The target is a type II toxin-antitoxin system VapC family toxin from Verrucomicrobiae.

Target sequence: MKVLVDSHIAVWWLDDPSRLSQRAREVIADPANEVFLSAATVWELGLKIAKGKLLMPVDFTDVLREDGFSDLPITVDHANASIHLPRHHGDPFDRLLIAQAIVDDLVLITRDAAMFEYELALLKG

Starting nanobody, numbered sequentially along its chain: EVQLVESGGGLVQPGGSLRLSCAASGRTFSRYNAAWFRQAPGQEREFVAGIDNVGTRILYADSVRGRFTNSRDNSKNTLYLQMNSLRAEDTAVYYCAAALVITPSRQYQDSGYDYWGQGTLVTVSS

All structures and outcomes here were computed rather than measured, so read every effect on binding as a prediction.

The first mutant changed asparagine 33 to proline in the nanobody's CDR1, and the model judged it much less likely to bind than the starting design. Asn33 had formed a hydrogen bond with the backbone of target Leu55. Proline cannot donate a hydrogen bond and restricts the shape of its loop. Either effect may have mattered in this sequence, but the mutant had no reliable predicted placement to inspect, and it was set aside.

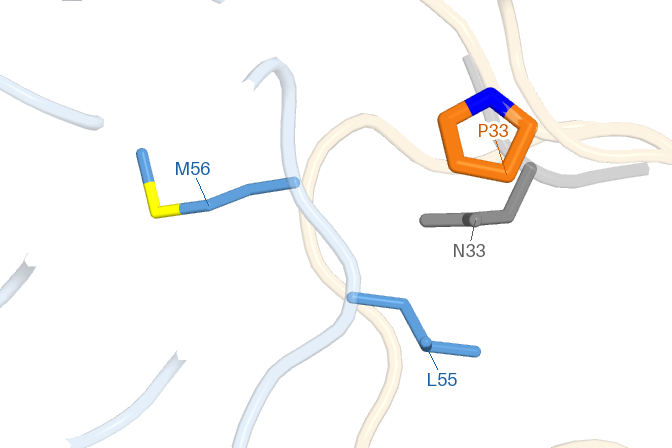
Asparagine 33 to proline, with the binder's old side chain in gray, its new one in orange, and target Leu55 and Met56 in blue. These views use one predicted model apiece and draw its polar contacts as dashes; the discussion ignores those that don't recur across predictions.

Changing tyrosine 32 to glycine, also in CDR1, made predicted binding far less likely. Tyr32 had made hydrogen bonds to target Asp15, including its backbone, and without it the model could not settle on a complex. Glycine removes the whole side chain and loosens the main chain, so the replacement probably cost both a polar anchor and some loop order.

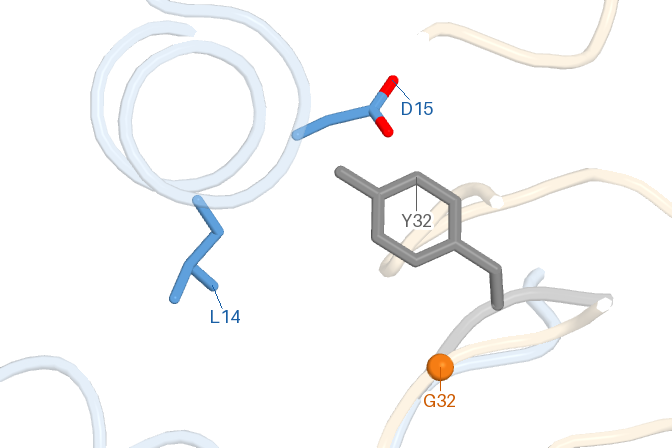
Binder tyrosine 32 to glycine, beside target Leu14 and Asp15.

In CDR3, leucine 100 to alanine left the nanobody much less likely to bind, by the model. Leu100 had rested against target Leu14, Asp15 and Pro57, whereas the mutant could not be placed with confidence. Alanine's methyl group was presumably too short to cover this largely nonpolar patch. The starting sequence remained the best design so far.

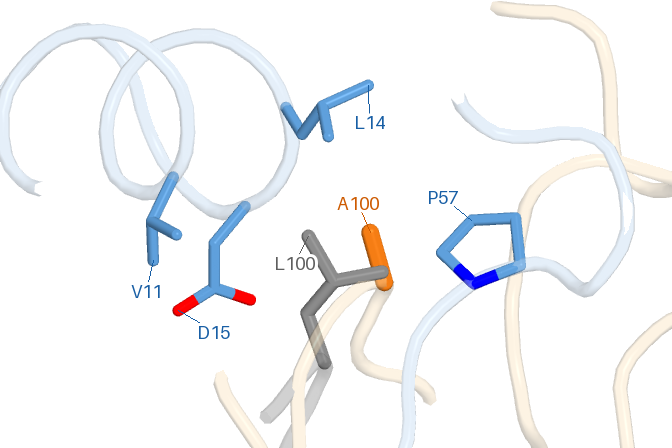
Binder leucine 100 to alanine, with target Val11, Leu14, Asp15 and Pro57.

The replacement of tyrosine 113 to arginine in CDR3 gave a mutant that the model found more likely to bind. Tyr113 had made no consistent contact with the target, but Arg113 lay against target Pro17, and the whole nanobody shifted. Binder Asn33 now pressed against target Leu55 and Met56, and binder Asn53 reached target Pro57. Binder Arg31 gave up its contact with target Pro57 and its salt bridge to Asp59, while binder Glu1 moved away from the like charge of target Asp16.

Arginine's long side chain can lie along a proline ring, and its charge may suit a stretch of target that includes Asp15 and Asp16. The benefit could also have come from the wider rearrangement. This mutant became the best design so far.

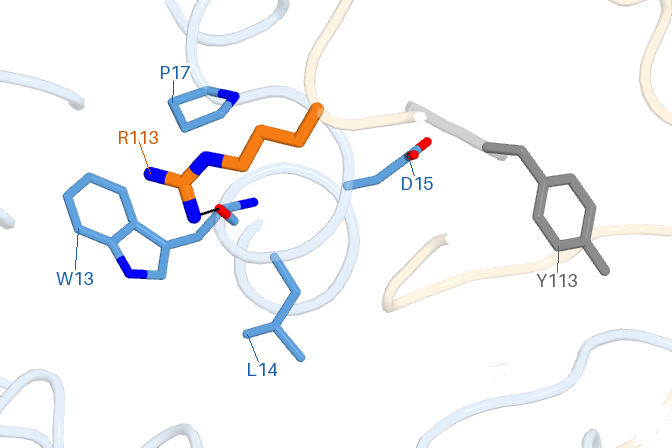
Binder tyrosine 113 to arginine near target Trp13, Leu14, Asp15 and Pro17, with the old binder laid onto the new pose.

With Arg113 carried forward, leucine 100 to phenylalanine sharply lowered the predicted likelihood of binding. In the shifted complex, Leu100 only grazed target Leu14, Leu55, Met56 and Pro57. The phenyl ring made firmer contact with Leu14 and Pro57, and binder Tyr108 gained contacts with target His8 and Val11 and a hydrogen bond to Lys48. However, binder Arg106 lost its salt bridge to target Asp15, along with an unfavorable approach to Arg19. The larger ring may have pushed CDR3 out of position, at a cost the added contacts did not repay.

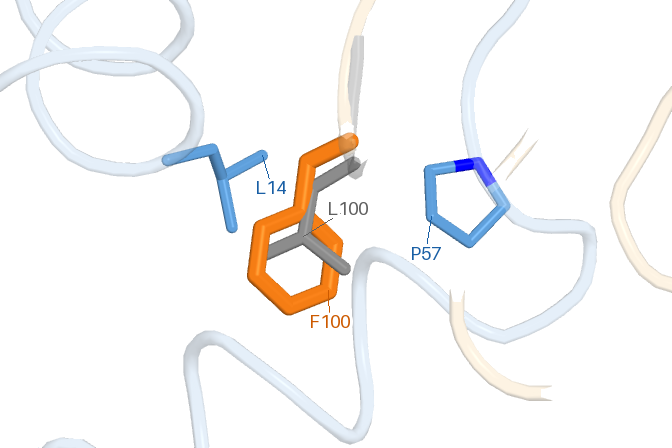
Binder leucine 100 to phenylalanine, next to target Leu14 and Pro57.

A mutant with arginine 31 to asparagine in CDR1 was predicted to be far less likely to bind than the best design so far. Since the shift, Arg31 had formed a salt bridge with Glu66 on a target helix. The shorter, neutral asparagine found no lasting partner. Binder Pro104 gained contact with target Lys53, but binder Asn33 lost its packing against target Leu55 and Met56, as did binder Asn53 against Pro57. The salt bridge may therefore have helped to hold both CDR1 and CDR2 on the target.

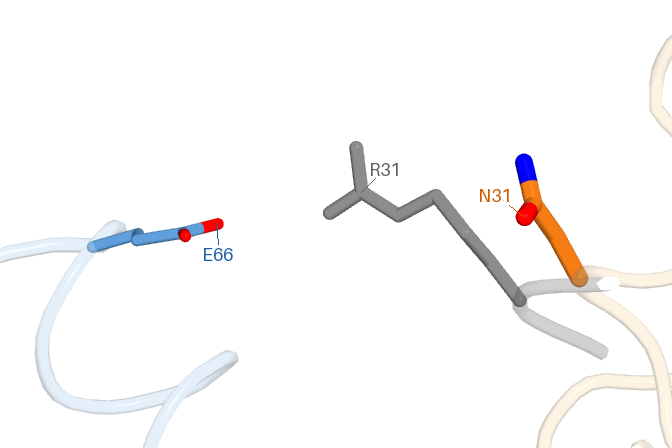
Binder arginine 31 to asparagine, shown with target Glu66.

Next came glutamine 107 to lysine in CDR3, which made binding more likely in the model. Glutamine had touched target Leu55 in the starting complex, but by this stage neither it nor the lysine made a persistent contact, so the contacts did not explain the gain. A longer-range attraction to acidic target residues is one possibility. Lys107 joined Arg113 in the best design so far.

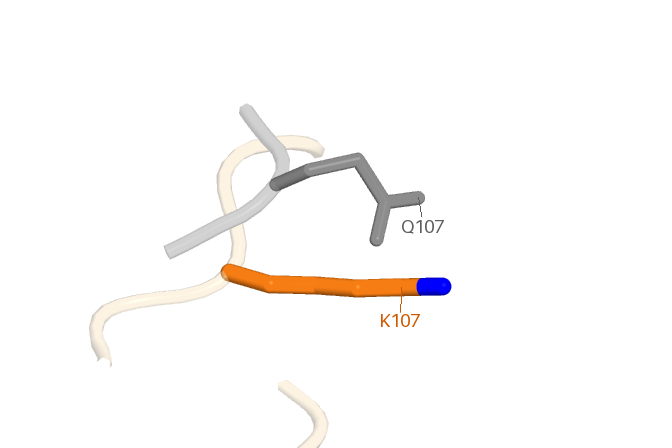
Binder glutamine 107 to lysine, with no target residue near enough to be drawn.

Farther along CDR3, glutamine 109 to arginine made the nanobody less likely to bind, by the model. Gln109 had no regular partner, and Arg109 merely brushed target Asp16 without forming a salt bridge. Elsewhere, binder Arg57 lost a hydrogen bond to the backbone of target Ala50. Extra positive charge on this loop was evidently not enough in itself, and the glutamine stayed.

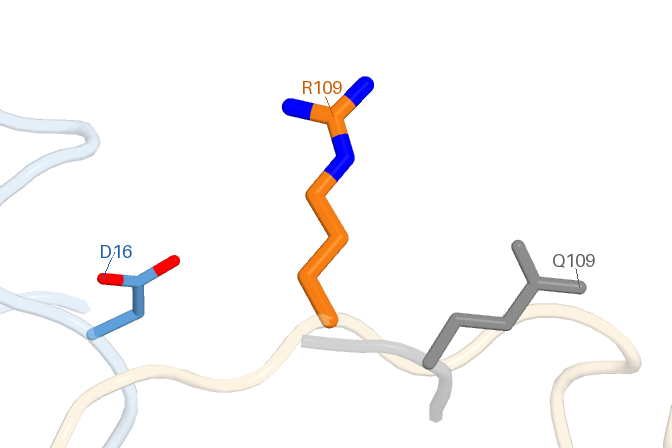
Binder glutamine 109 to arginine near target Asp16, with the old binder superimposed on the new pose.

The model rated leucine 100 to tyrosine as much less likely to bind. Like phenylalanine, tyrosine exchanged leucine's light contacts for closer ones with target Leu14 and Pro57. No other contact changes accounted for the drop. With alanine and both aromatic residues faring poorly, the site appeared to prefer a medium-sized aliphatic side chain.

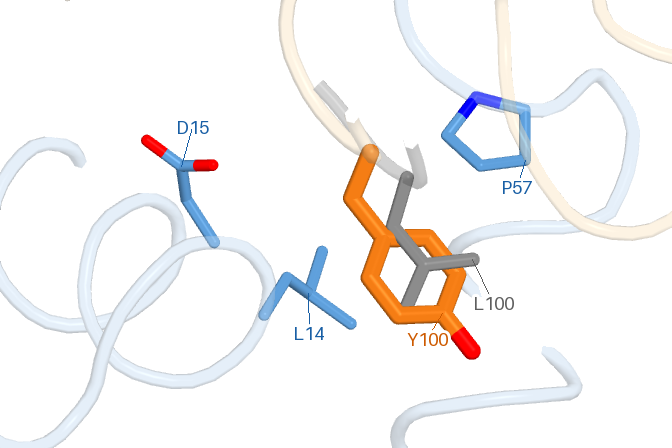
Binder leucine 100 to tyrosine, alongside target Leu14, Asp15 and Pro57.

In CDR2, aspartate 52 to tryptophan greatly reduced the modelled chance of binding. Asp52 had sat just within reach of target Leu55, Met56 and Val58. A large hydrophobic ring might seem a good match for such neighbors, yet the mutant yielded no dependable complex. There may simply have been too little room for it.

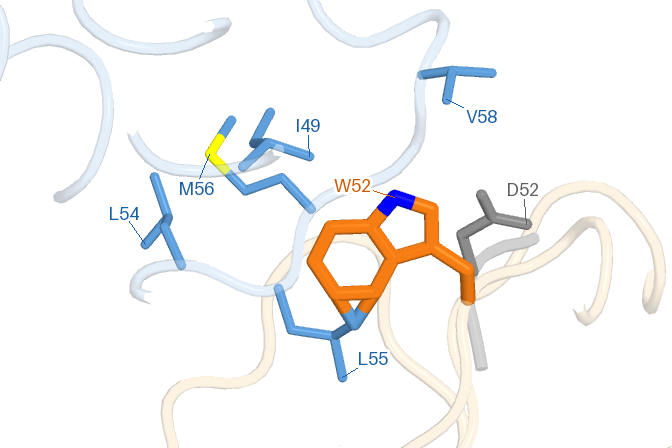
Binder aspartate 52 to tryptophan, among target Ile49, Leu54, Leu55, Met56 and Val58.

Asparagine 33 to proline was then tried on the design carrying Lys107 and Arg113, and the mutant was predicted to be more likely to bind. Pro33 gave up the hydrogen bond to the backbone of target Leu55, but stayed against Leu55 and Met56 and extended the contact to Pro57. Binder Leu100 also settled more closely onto target Leu14.

The same replacement had been strongly unfavorable in the starting sequence. A plausible reading is that the shifted nanobody now presented position 33 to a nonpolar surface, where a compact ring was worth more than the hydrogen bond. A replacement's effect can thus depend on those made before it. Pro33 was kept in the best design so far.

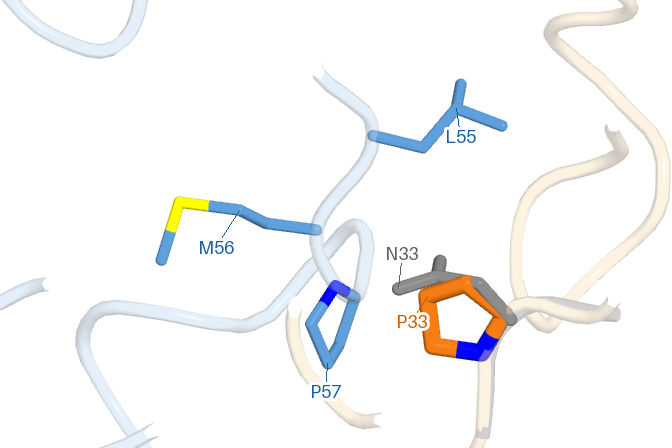
Binder asparagine 33 to proline, with target Leu55, Met56 and Pro57.

Repeated with Pro33 in place, aspartate 52 to tryptophan left the nanobody far less likely to bind in the prediction. Aspartate had still been skimming target Leu55, Met56 and Val58, and tryptophan again left the binder's position uncertain. If crowding was the obstacle, the change in CDR1 had not relieved it.

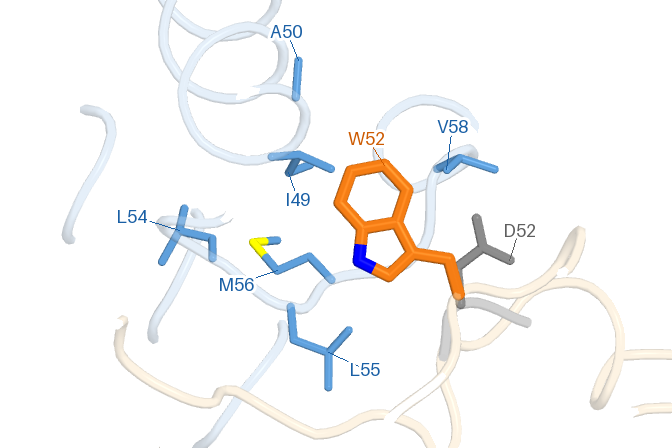
Binder aspartate 52 to tryptophan, near target Ile49, Ala50, Leu54, Leu55, Met56 and Val58.

For aspartate 52 to tyrosine, the model also found binding much less likely. This ring did find a place, against target Ile49, Leu55 and Val58. In exchange, binder Arg57 lost contact with target Leu55, binder Leu100 with target Leu14, and binder Val101 with target Val11. The pattern suggests that a bulky residue at position 52 acts as a wedge, making contacts of its own while lifting other parts of the nanobody away.

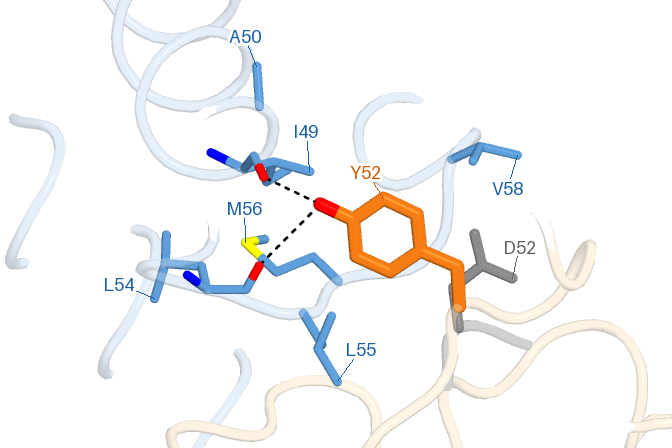
Binder aspartate 52 to tyrosine, shown with target Ile49, Ala50, Leu54, Leu55, Met56 and Val58.

Changing arginine 113 to tyrosine restored the original residue and made predicted binding far less likely. The arginine that had lain against target Pro17 was gone, and no trustworthy complex emerged. Pro33 and Lys107 thus could not compensate for its absence, which supports the idea that Arg113 stabilized the shifted arrangement.

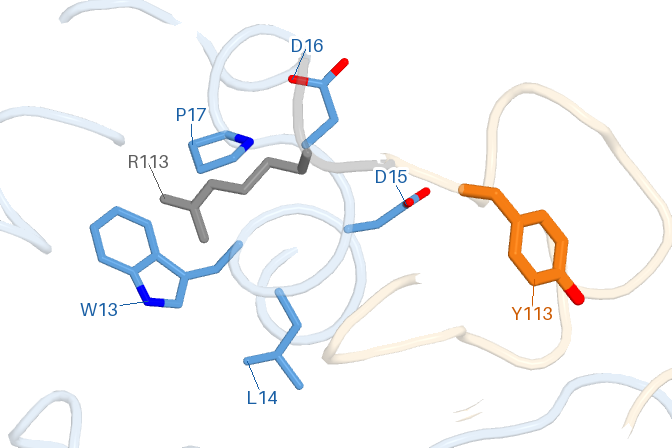
Binder arginine 113 to tyrosine near target Trp13 through Pro17, with the mutant laid onto the earlier design's pose.

Back in CDR1, proline 33 to phenylalanine produced a mutant much less likely to bind, by the model. Proline had fitted against target Leu55, Met56 and Pro57, while the phenylalanine mutant had no well-defined position on the target. Nonpolar character alone was apparently insufficient. Proline's small size, its constraint on the backbone, or both may have been needed.

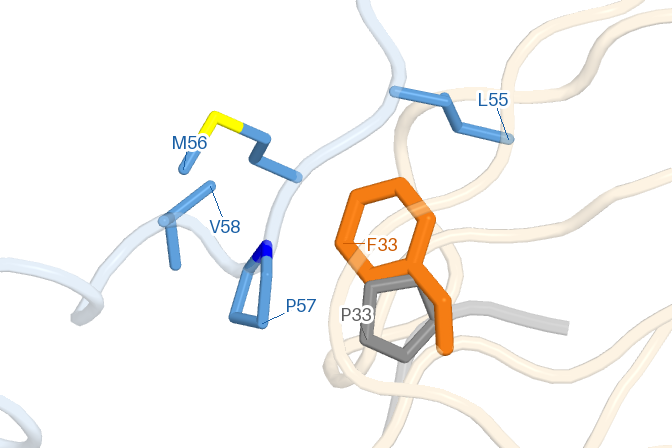
Binder proline 33 to phenylalanine, beside target Leu55, Met56, Pro57 and Val58.

With asparagine 53 to phenylalanine in CDR2, the computed likelihood of binding fell steeply. Asn53 had leaned on target Pro57 and formed a hydrogen bond with the backbone of Val58. Phenylalanine's side chain cannot make that bond and needs more room, and either difference could explain why the model failed to place the mutant reliably.

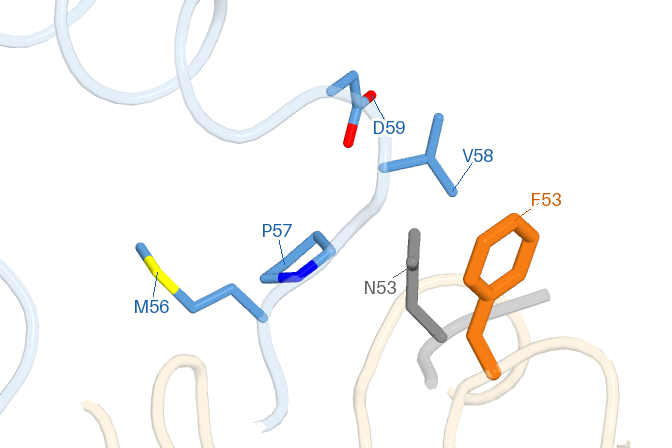
Binder asparagine 53 to phenylalanine, with target Met56, Pro57, Val58 and Asp59.

At the same position, asparagine 53 to valine was also far less likely to bind, according to the model. Again no convincing complex formed. Valine is close to asparagine in size, so bulk alone is a poor explanation for both results. The shared loss of the hydrogen bond to target Val58 is a likelier cause, although valine's branched shape may have contributed.

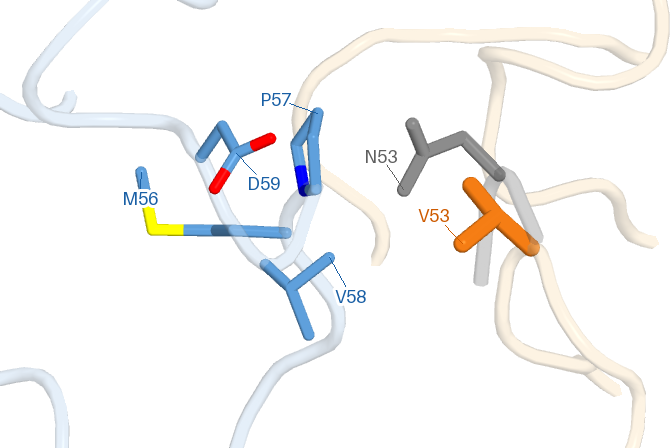
Binder asparagine 53 to valine, next to target Met56, Pro57, Val58 and Asp59.

The best design overall combined tyrosine 113 to arginine, glutamine 107 to lysine and asparagine 33 to proline. By the model, it was much more likely to bind than the starting nanobody, and its interface was predicted with confidence.

Final sequence: EVQLVESGGGLVQPGGSLRLSCAASGRTFSRYPAAWFRQAPGQEREFVAGIDNVGTRILYADSVRGRFTNSRDNSKNTLYLQMNSLRAEDTAVYYCAAALVITPSRKYQDSGRDYWGQGTLVTVSS

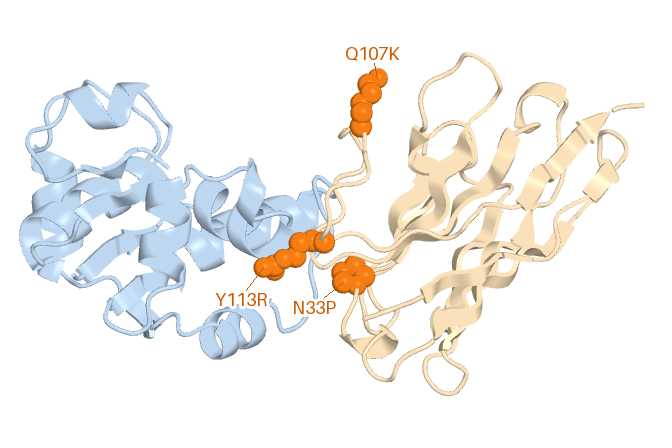
The whole final complex, with the target in pale blue, the binder in pale orange and the side chains that differ from the start as orange spheres.

Against this target, the predictions favored a binder that covered the loop from Leu55 to Val58 with compact side chains and hydrogen bonds to its backbone. On the nanobody, that meant asparagine at 53, the small aspartate at 52, and proline at 33 once Arg113 and Lys107 were present. Leucine was the preferred residue at 100, spanning target Leu14 and Pro57. Binder Ile102 paired backbone to backbone with target Leu55, and binder Val54, Arg57, Leu59 and Val101 supplied further packing, though none of these was varied.

Around that center, the predictions favored long, positively charged binder side chains at particular sites: Arg31 opposite target Glu66, Arg113 against target Pro17, and Lys107, whose benefit had no visible contact behind it. Binder Arg106, also never varied, formed a salt bridge with target Asp15. The model disfavored aromatic rings at binder positions 33, 52, 53, 100 and 113, even where they added contacts. It also disfavored trimming Tyr32 or Leu100 in the starting design, removing the polar interactions of Arg31 or Asn53, and adding arginine at 109.